# Fitting a nanobody to the surface of HPr

The target is the phosphocarrier protein HPr from Eubacterium. Its binding site spans strands, loops and part of a helix, where exposed hydrophobic side chains lie among charged and polar ones. A binder has to cover the greasy parts while compensating the polar groups for the water it displaces.

Target sequence: MIQIDHIISCIDGLHARPAAELANIASEYAIEVYINKDGKIANIKNITEVVGLCAKYGQKISILINGDNEKKSLKTIKKYIEEKL

Starting nanobody (VHH): QWQLVESGGGLVQAGGSLRLSCTASGFTFSIFIMGWYRQTAGNEREWVAAIFPGGLTDYADSVKGRFTISRDNAKNTVYLQMNSLKPEDTAVYYCAAGDPYKRSSSLDADYWGQGTPVTVSS

Structure prediction before any mutation:
């Protein structure tokens, strides 16, 4: 399991579009992805849960990646997070 | 029927240590995310720590480096080792469990204990 800590730099926060794009990446790599914001944990496959985190500009999240392809996916997920969140 | 039972709370002097335990039954403990939360009077419940089925841990910034969460799947037990305690750590501490494969809903944990009080005297 791999953990990425990130402070949200996007003014619109973790809204439906970035949630859907992260879910697509997780599906392509056949990995499990969870997002933890202050003890509220969302499964990336459930976009309603991810949007429900209400993760906003300046707030810290942890992205948790698990699966056989976790290392292969890391570069793609990290690049997306750094560029879009 | 599920159950979470906390223990190990009490009175301790600032700078001291305390170990909380939470024993679970009625669900498949090994696949659940386990966590600790705390609450002071008149305030919302605050997340403290989480431990995932694979052993990965996460902590609130206010407790990093002082608190350690661990689990023993054979005993269906999650622990919170609290070191370098401060008066600000005074709260009722709750054990909580979340099913990471539940598809229906709420970001809140699925199961909660009744809490164990911790008082840190100055």
């Amino acid at each position: 399991m791999i953990q990425i800590d990130h402070i949200i730099s996007c003014i619109d926060g973790l809204h439906a579009r970035p949630a859907a794009e992260l879910a697509n990446i997780a599906s392509e790599y056949a990995i499990e992805v969870y997002i933890n914001k202050d003890g509220k944990i969302a499964n990336i496959k459930n976009i309603t849960e991810v949007v429900g985190l209400c993760a906003k500009y300046g707030q810290k999240i942890s992205i948790l990646i698990n699966g056989d392809n976790e290392k292969k996916s890391l570069k793609t997920i990290k690049k997306y997070i750094e560029e879009k969140l | 029927q599920w159950q979470l039972v906390e223990s190990g709370g009490g009175l301790v002097q600032a700078g001291g240590s305390l170990r909380l335990s939470c024993t679970a039954s009625g669900f498949t403990f090994s696949i659940f995310i386990m966590g600790w939360y705390r609450q002071t009077a008149g305030n919302e419940r605050e997340w403290v720590a989480a431990i995932f089925p694979g052993g990965l841990t996460d902590y609130a910034d206010s407790v990093k480096g002082r608190f350690t969460i661990s689990r023993d799947n054979a005993k269906n037990t999650v622990y919170l080792q609290m070191n370098s305690l401060k008066p600000e750590d005074t709260a009722v501490y709750y054990c909580a469990a979340g099913d990471p494969y539940k598809r229906s809903s709420s970001l809140d944990a699925d199961y909660w204990g009744q809490g164990t009080p911790v008082t840190v005297s100055s």

All structures and binding effects here are inferred by computation, not observed in experiments. Numbering runs sequentially along each chain and follows no antibody scheme. Residues belong to the nanobody unless identified as HPr's or the target's. Each mutant is made from, and compared with, the best design so far, called the reference.

## CDR2 and CDR3 across the site

The first mutant combines L56I in CDR2 with Y101A and S105M in CDR3. Leu56 rests against HPr's Met1, Gln3 and Leu64, Tyr101 hydrogen-bonds to its Glu32, and Ser105 grazes its Asn46 and Glu49. The mutant is predicted to bind more weakly. It cannot be placed reliably on the target, so the missing tyrosine hydrogen bond is only a possible cause.

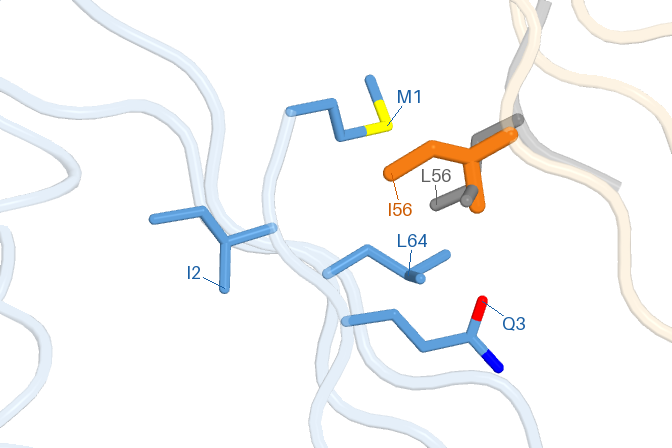
L56I beside target Met1, Ile2, Gln3 and Leu64, with the old side chain gray, the new one orange and target residues blue. The close-ups each come from a single predicted structure, whose polar contacts are dashed; the text follows the consensus of the predictions, so the two can differ.

G98K and S106G alter two CDR3 residues that have no lasting contact with HPr. Tighter binding is predicted, and this mutant becomes the reference. Lys98 lies against target Ile41 and forms a salt bridge with target Glu49, while Gly106 stays unengaged. Lysine seems to suit this spot, offering a hydrocarbon stem to one neighbor and a positive tip to the other, although this mutant does not separate the two substitutions.

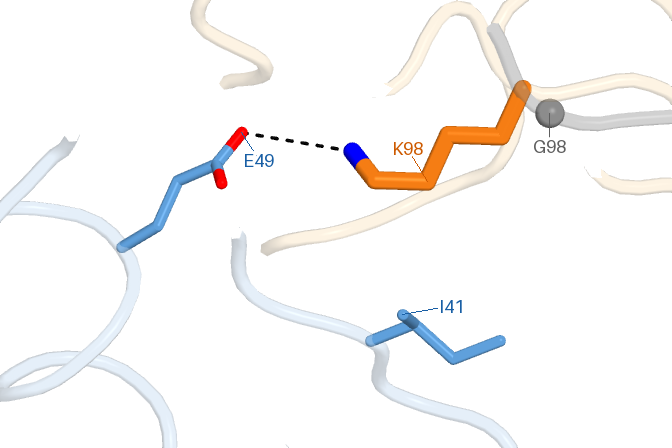
G98K with target Ile41 and Glu49.

D108F replaces a CDR3 aspartate that forms a salt bridge with HPr's Lys40. Predicted binding is essentially unchanged, so the reference stays. The phenyl ring leans on the same lysine, suggesting that nonpolar contact can roughly make up for the charge pair.

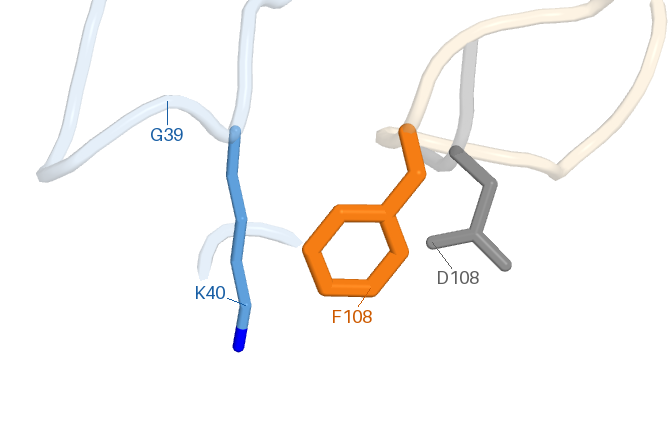
D108F with target Gly39 and Lys40.

Also in CDR3, P100K comes with K102I and G106L. Pro100 sits against target Tyr34 and hydrogen-bonds through its backbone to target Asn43; the other two have no steady partner. This combination is expected to bind more weakly. Lys100 pairs with HPr's Glu32, Ile102 brushes its Glu49, and Leu106 meets its Ala42, Asn43 and Glu49. However, the proline's contacts disappear, as do those of Tyr101, Phe52 and Leu56 with target Glu32, Met1 and Gln3, respectively. The new interactions apparently fail to repay the ones they displace.

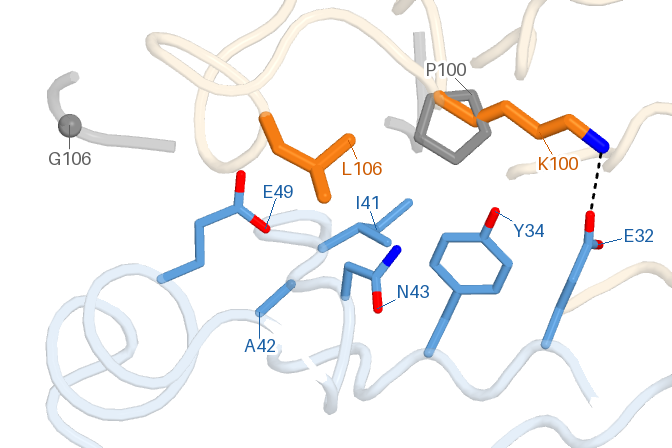
P100K and G106L with target Glu32, Tyr34, Ile41, Ala42, Asn43 and Glu49.

## CDR2 against the strands

The next mutant carries F52R and D58F in CDR2, plus S104R in CDR3. Phe52 nestles among HPr's Met1, Tyr34, Ile41 and Leu64, Asp58 hydrogen-bonds to its Asn36 and Ser62, and Ser104 just reaches its Glu49. The prediction is for much weaker binding, and no dependable complex emerges. Putting a charge in a hydrophobic patch and a nonpolar ring against polar partners plausibly mismatches both sites.

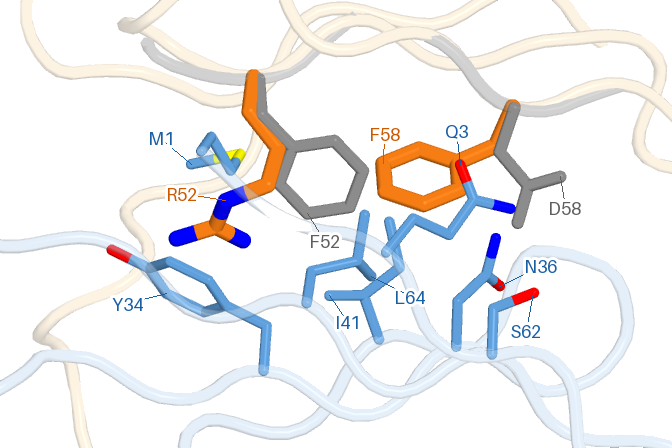
F52R and D58F laid onto the earlier design's pose, with target Met1, Gln3, Tyr34, Asn36, Ile41, Ser62 and Leu64.

L56V, D58Q and R103L change the leucine beside target Met1, Gln3 and Leu64, the aspartate bonded to target Asn36 and Ser62, and a CDR3 arginine without a stable contact. Computed binding stays about level, and the substitutions are not kept. Val56 reaches only HPr's Met1, Gln58 hydrogen-bonds to its Asn36 while touching that residue and its Leu64, and the Leu103 backbone bonds to its Asn46. Gains and losses may cancel.

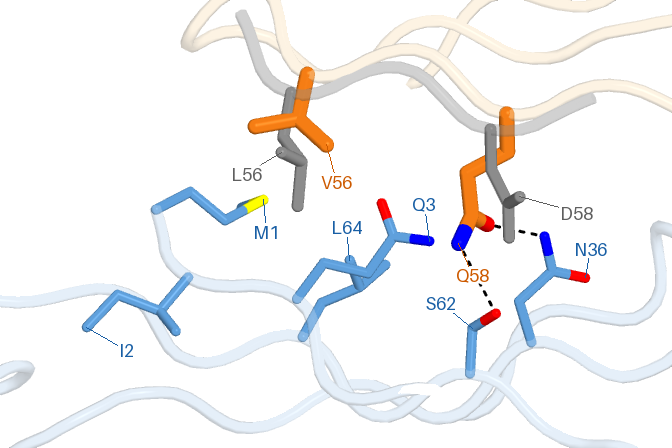
D58Q and L56V with target Met1, Ile2, Gln3, Asn36, Ser62 and Leu64.

## CDR3 between strand and helix

K98L, Y101P and K102I are made together. Lys98 spans target Ile41 and Glu49, Tyr101 both touches and hydrogen-bonds to target Glu32, and Lys102 has no regular partner. The mutant is modelled as binding more weakly. Its position on HPr is uncertain, but it lacks the groups that made a salt bridge and a hydrogen bond, and proline may also distort the loop.

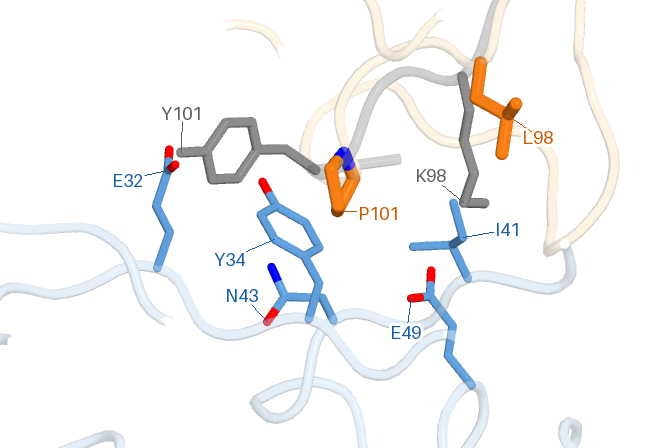
Y101P and K98L with target Glu32, Tyr34, Ile41, Asn43 and Glu49.

L107G removes a CDR3 side chain that contacts HPr's Lys40, Ala42, Glu49, Gly52 and Leu53. This mutant is predicted to bind far more tightly and becomes the reference. Gly107 makes a hydrogen bond from its own backbone to that of target Ile41. Glycine's small size and flexibility probably let the loop settle against the strand, which suggests that even a well-surrounded side chain can obstruct a better fit.

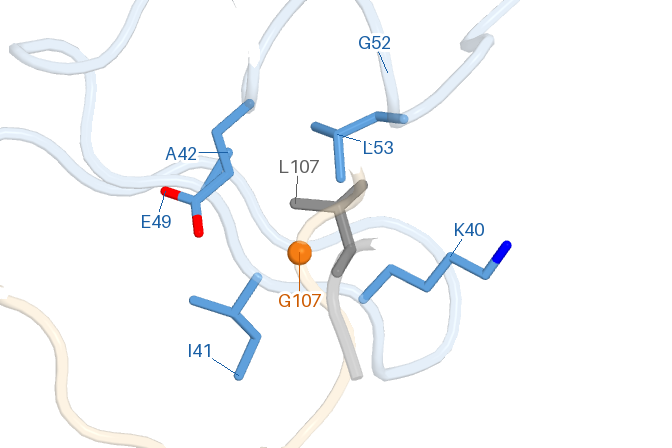
L107G with target Lys40, Ile41, Ala42, Glu49, Gly52 and Leu53.

Y101E and G107S then change the residues bonded to target Glu32 and to the backbone of target Ile41. Predicted binding weakens sharply. Glu101 brings a negative charge close to HPr's Glu32, and Ser107 holds no steady contact. Framework Tyr37 also stops pressing on target Gly39, and the backbones of Pro100 and Ser104 lose their bonds to target Asn43 and Asn46. Charge repulsion and a displaced loop could both contribute.

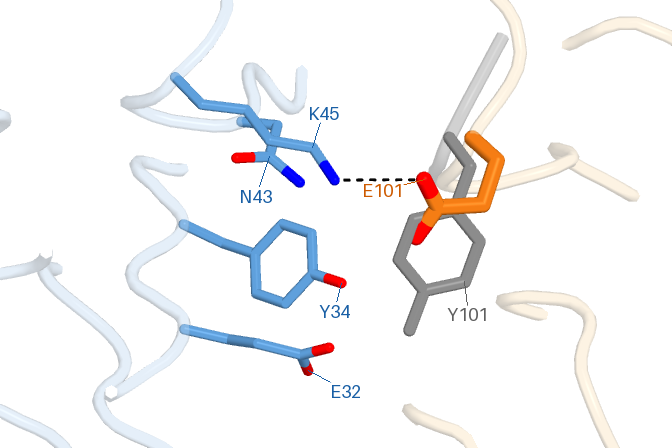
Y101E with target Glu32, Tyr34, Asn43 and Lys45.

## CDR3 at the helix and its surroundings

I31T in CDR1 accompanies K102V and R103Y in CDR3. Ile31 has no persistent contact, Lys102 skims target Asn46 and Glu49, and Arg103 skims only that asparagine. The mutant is expected to bind more tightly and takes over as the reference.

Tyr103 lies against HPr's helical Thr48 and Glu49, whereas Val102 only grazes that glutamate and Thr31 remains unengaged. The Ser104 backbone switches its bond from target Asn46 to Glu49, framework Lys64 gains a salt bridge to target Asp5, and Asp108 settles against target Lys40. An aromatic ring covering the helix is a plausible explanation, but the credit belongs to the three substitutions jointly.

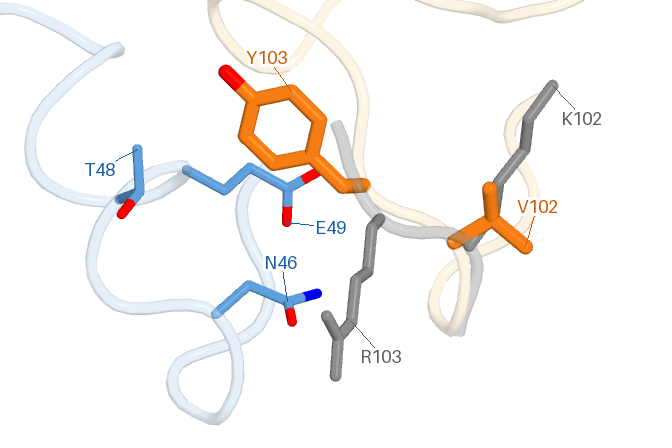
R103Y and K102V with target Asn46, Thr48 and Glu49.

Y101P, Y103R and G106I replace the tyrosine at target Glu32, the tyrosine on target Thr48 and Glu49, and a glycine in faint contact with target Lys40, Gly52 and Leu53. Much weaker binding is predicted. With no trustworthy arrangement of the complex, the lost rings and a more constrained loop remain conjectural causes.

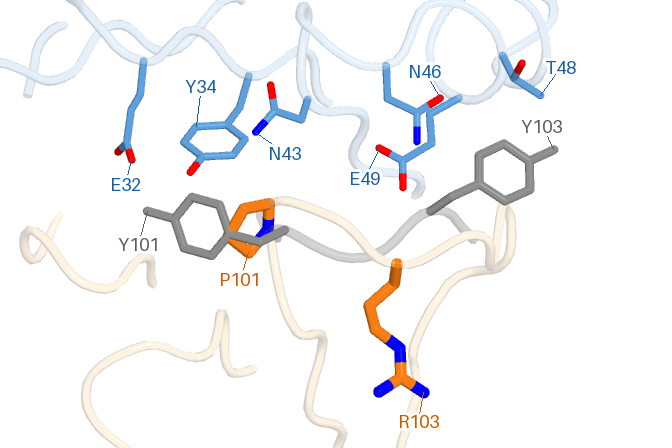
Y101P and Y103R with target Glu32, Tyr34, Asn43, Asn46, Thr48 and Glu49.

P100V and D108R exchange the proline at HPr's Tyr34 and Asn43 and the aspartate paired with its Lys40. The pair is computed to bind more weakly. Val100 preserves both proline contacts, but Arg108 finds no stable partner, and Tyr101 no longer rests against target Glu32. Since phenylalanine is tolerated at 108, the trouble may be a positive charge near the target lysine with no compensating contact, though valine could contribute too.

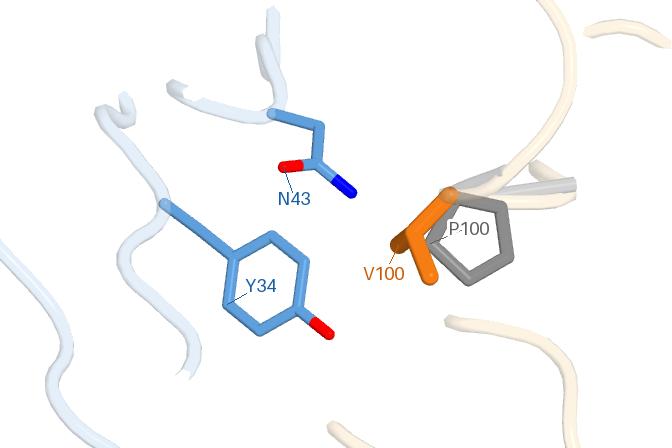
P100V with target Tyr34 and Asn43.

Y103R and G106S restore two starting residues, replacing the ring on target Thr48 and Glu49 and the glycine near target Lys40, Gly52 and Leu53. Binding is predicted to be weaker. Arg103 makes only glancing contact with HPr's Asn46, as does Ser106 with its Glu49. The Ser104 backbone bond returns to target Asn46, Lys64 loses its bridge to target Asp5, and Asp108 loses its close packing with target Lys40. This reverses the shifts that arrived with Tyr103, supporting a role for the ring without isolating it.

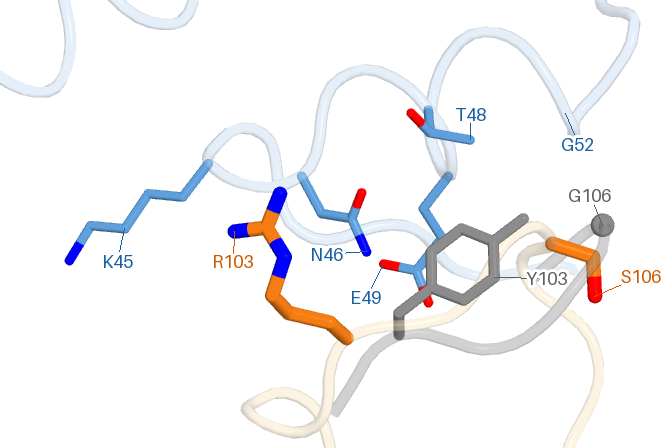
Y103R and G106S with target Lys45, Asn46, Thr48, Glu49 and Gly52.

## Around HPr's Ile41

K98L, on its own, replaces the lysine that lies along target Ile41 and pairs with target Glu49. The mutant is predicted to bind far more weakly. Leu98 scarcely reaches the isoleucine and cannot form a salt bridge. Tyr103 slides from HPr's Thr48 toward its Asn46, and Asp108 gives up its packing against target Lys40. This single substitution shows that Lys98 matters in the model, probably through both reach and charge.

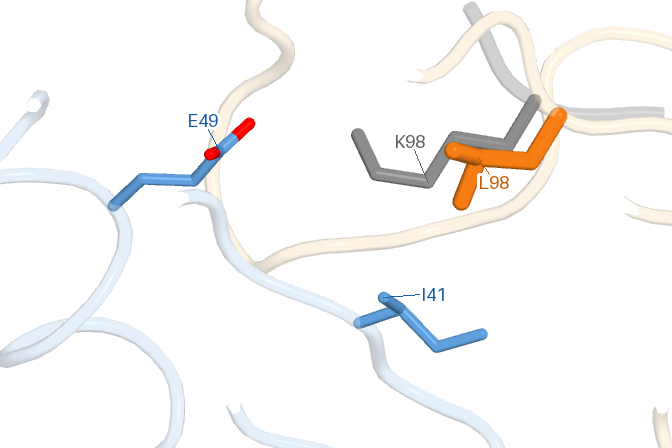
K98L with target Ile41 and Glu49.

F52Y, K98I and G107R change three partners of target Ile41. Phe52 also contacts HPr's Met1, Tyr34 and Leu64, Lys98 also pairs with its Glu49, and Gly107 supplies the backbone bond. The model predicts much weaker binding and yields no reliable placement. The lost charge, added bulk at 107 and a hydroxyl in the hydrophobic patch are all possible causes.

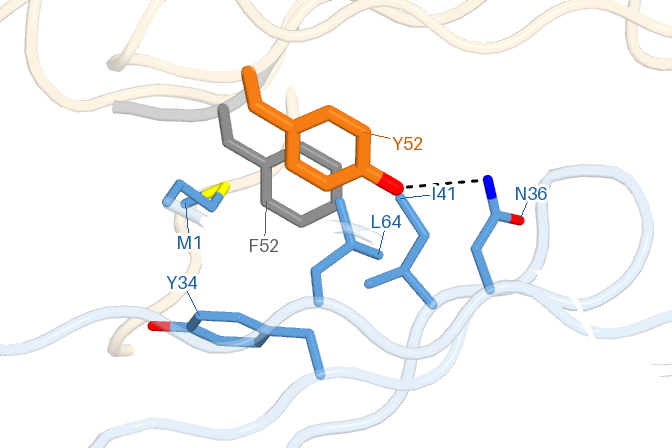
F52Y with target Met1, Tyr34, Asn36, Ile41 and Leu64.

In K98R, Y101G and G107N, the outgoing residues engage HPr's Ile41 and Glu49, its Glu32, and its Ile41 backbone, respectively. This mutant is expected to bind far more weakly. Arg98 retains the lysine's contacts and adds a hydrogen bond to the target Ile41 backbone. Asn107 touches target Lys40 and Leu53 and bonds to the backbones of target Ile41 and Glu49, while Tyr103 gains contact with target Asn46.

Against that, Gly101 has no lasting contact, Tyr37 loses its packing with target Gly39, and the bonds from the Pro100 backbone to target Asn43 and from the Ser104 side chain to target Glu49 vanish. The Tyr37 and Pro100 losses echo the earlier mutant altered at both 101 and 107, hinting that these positions help seat the binder.

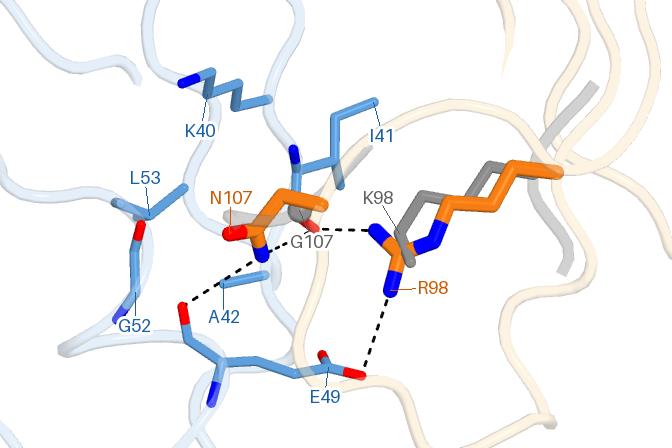
G107N and K98R with target Lys40, Ile41, Ala42, Glu49, Gly52 and Leu53.

## Position 105 in CDR3

S105D puts a negative charge on a residue with no steady contact with HPr. Predicted binding is about the same, and the reference is retained. Asp105 likewise finds no partner, probably because it faces solvent.

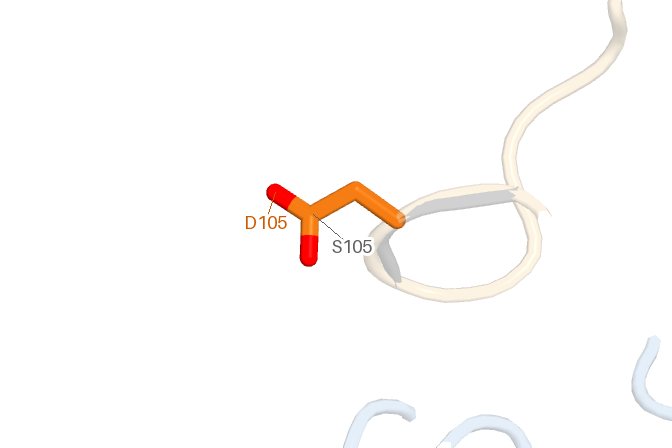
S105D, with no target residue close enough to be drawn.

## The interface as a whole

The best design overall is the reference carrying I31T, G98K, K102V, R103Y, S106G and L107G. It is predicted to bind far more tightly than the starting nanobody, and its interface is modelled with confidence.

Final sequence: QWQLVESGGGLVQAGGSLRLSCTASGFTFSTFIMGWYRQTAGNEREWVAAIFPGGLTDYADSVKGRFTISRDNAKNTVYLQMNSLKPEDTAVYYCAAKDPYVYSSGGDADYWGQGTPVTVSS

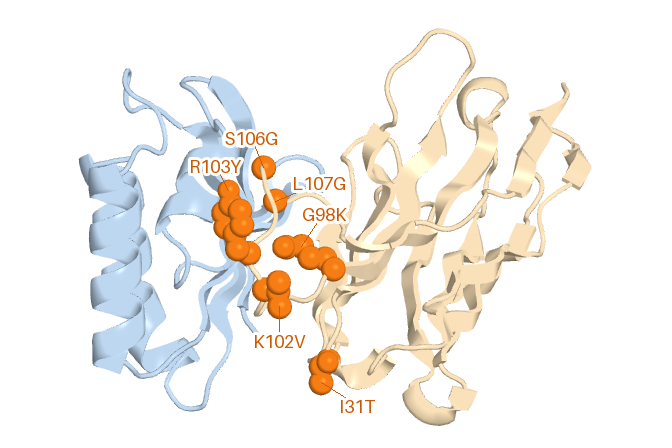
The final complex, with HPr pale blue, the nanobody pale orange and side chains that differ from the start as orange spheres.

The predictions most clearly favor two features, each tested by a single substitution. One is a long, positive side chain at 98, where lysine spans HPr's Ile41 and Glu49. The other is glycine at 107, whose backbone bonds to that of target Ile41.

Evidence from combined substitutions favors Phe52 in the hydrophobic patch, a hydrogen-bonding residue at 58 facing target Asn36, Pro100 against target Tyr34, Tyr101 at target Glu32, and Tyr103 on the helix. Ile33, Tyr37, Trp47, Asp61 and Lys64 add contacts but are untested. Position 108 accepts aspartate or phenylalanine beside target Lys40, and 105 accepts serine or aspartate.

The predictions disfavor leucine at 98 or 107. With less certainty, they also disfavor other side chains at 107, the loss of either Tyr101 or Tyr103, a charge in the hydrophobic patch, and like charges facing HPr's Glu32 or Lys40.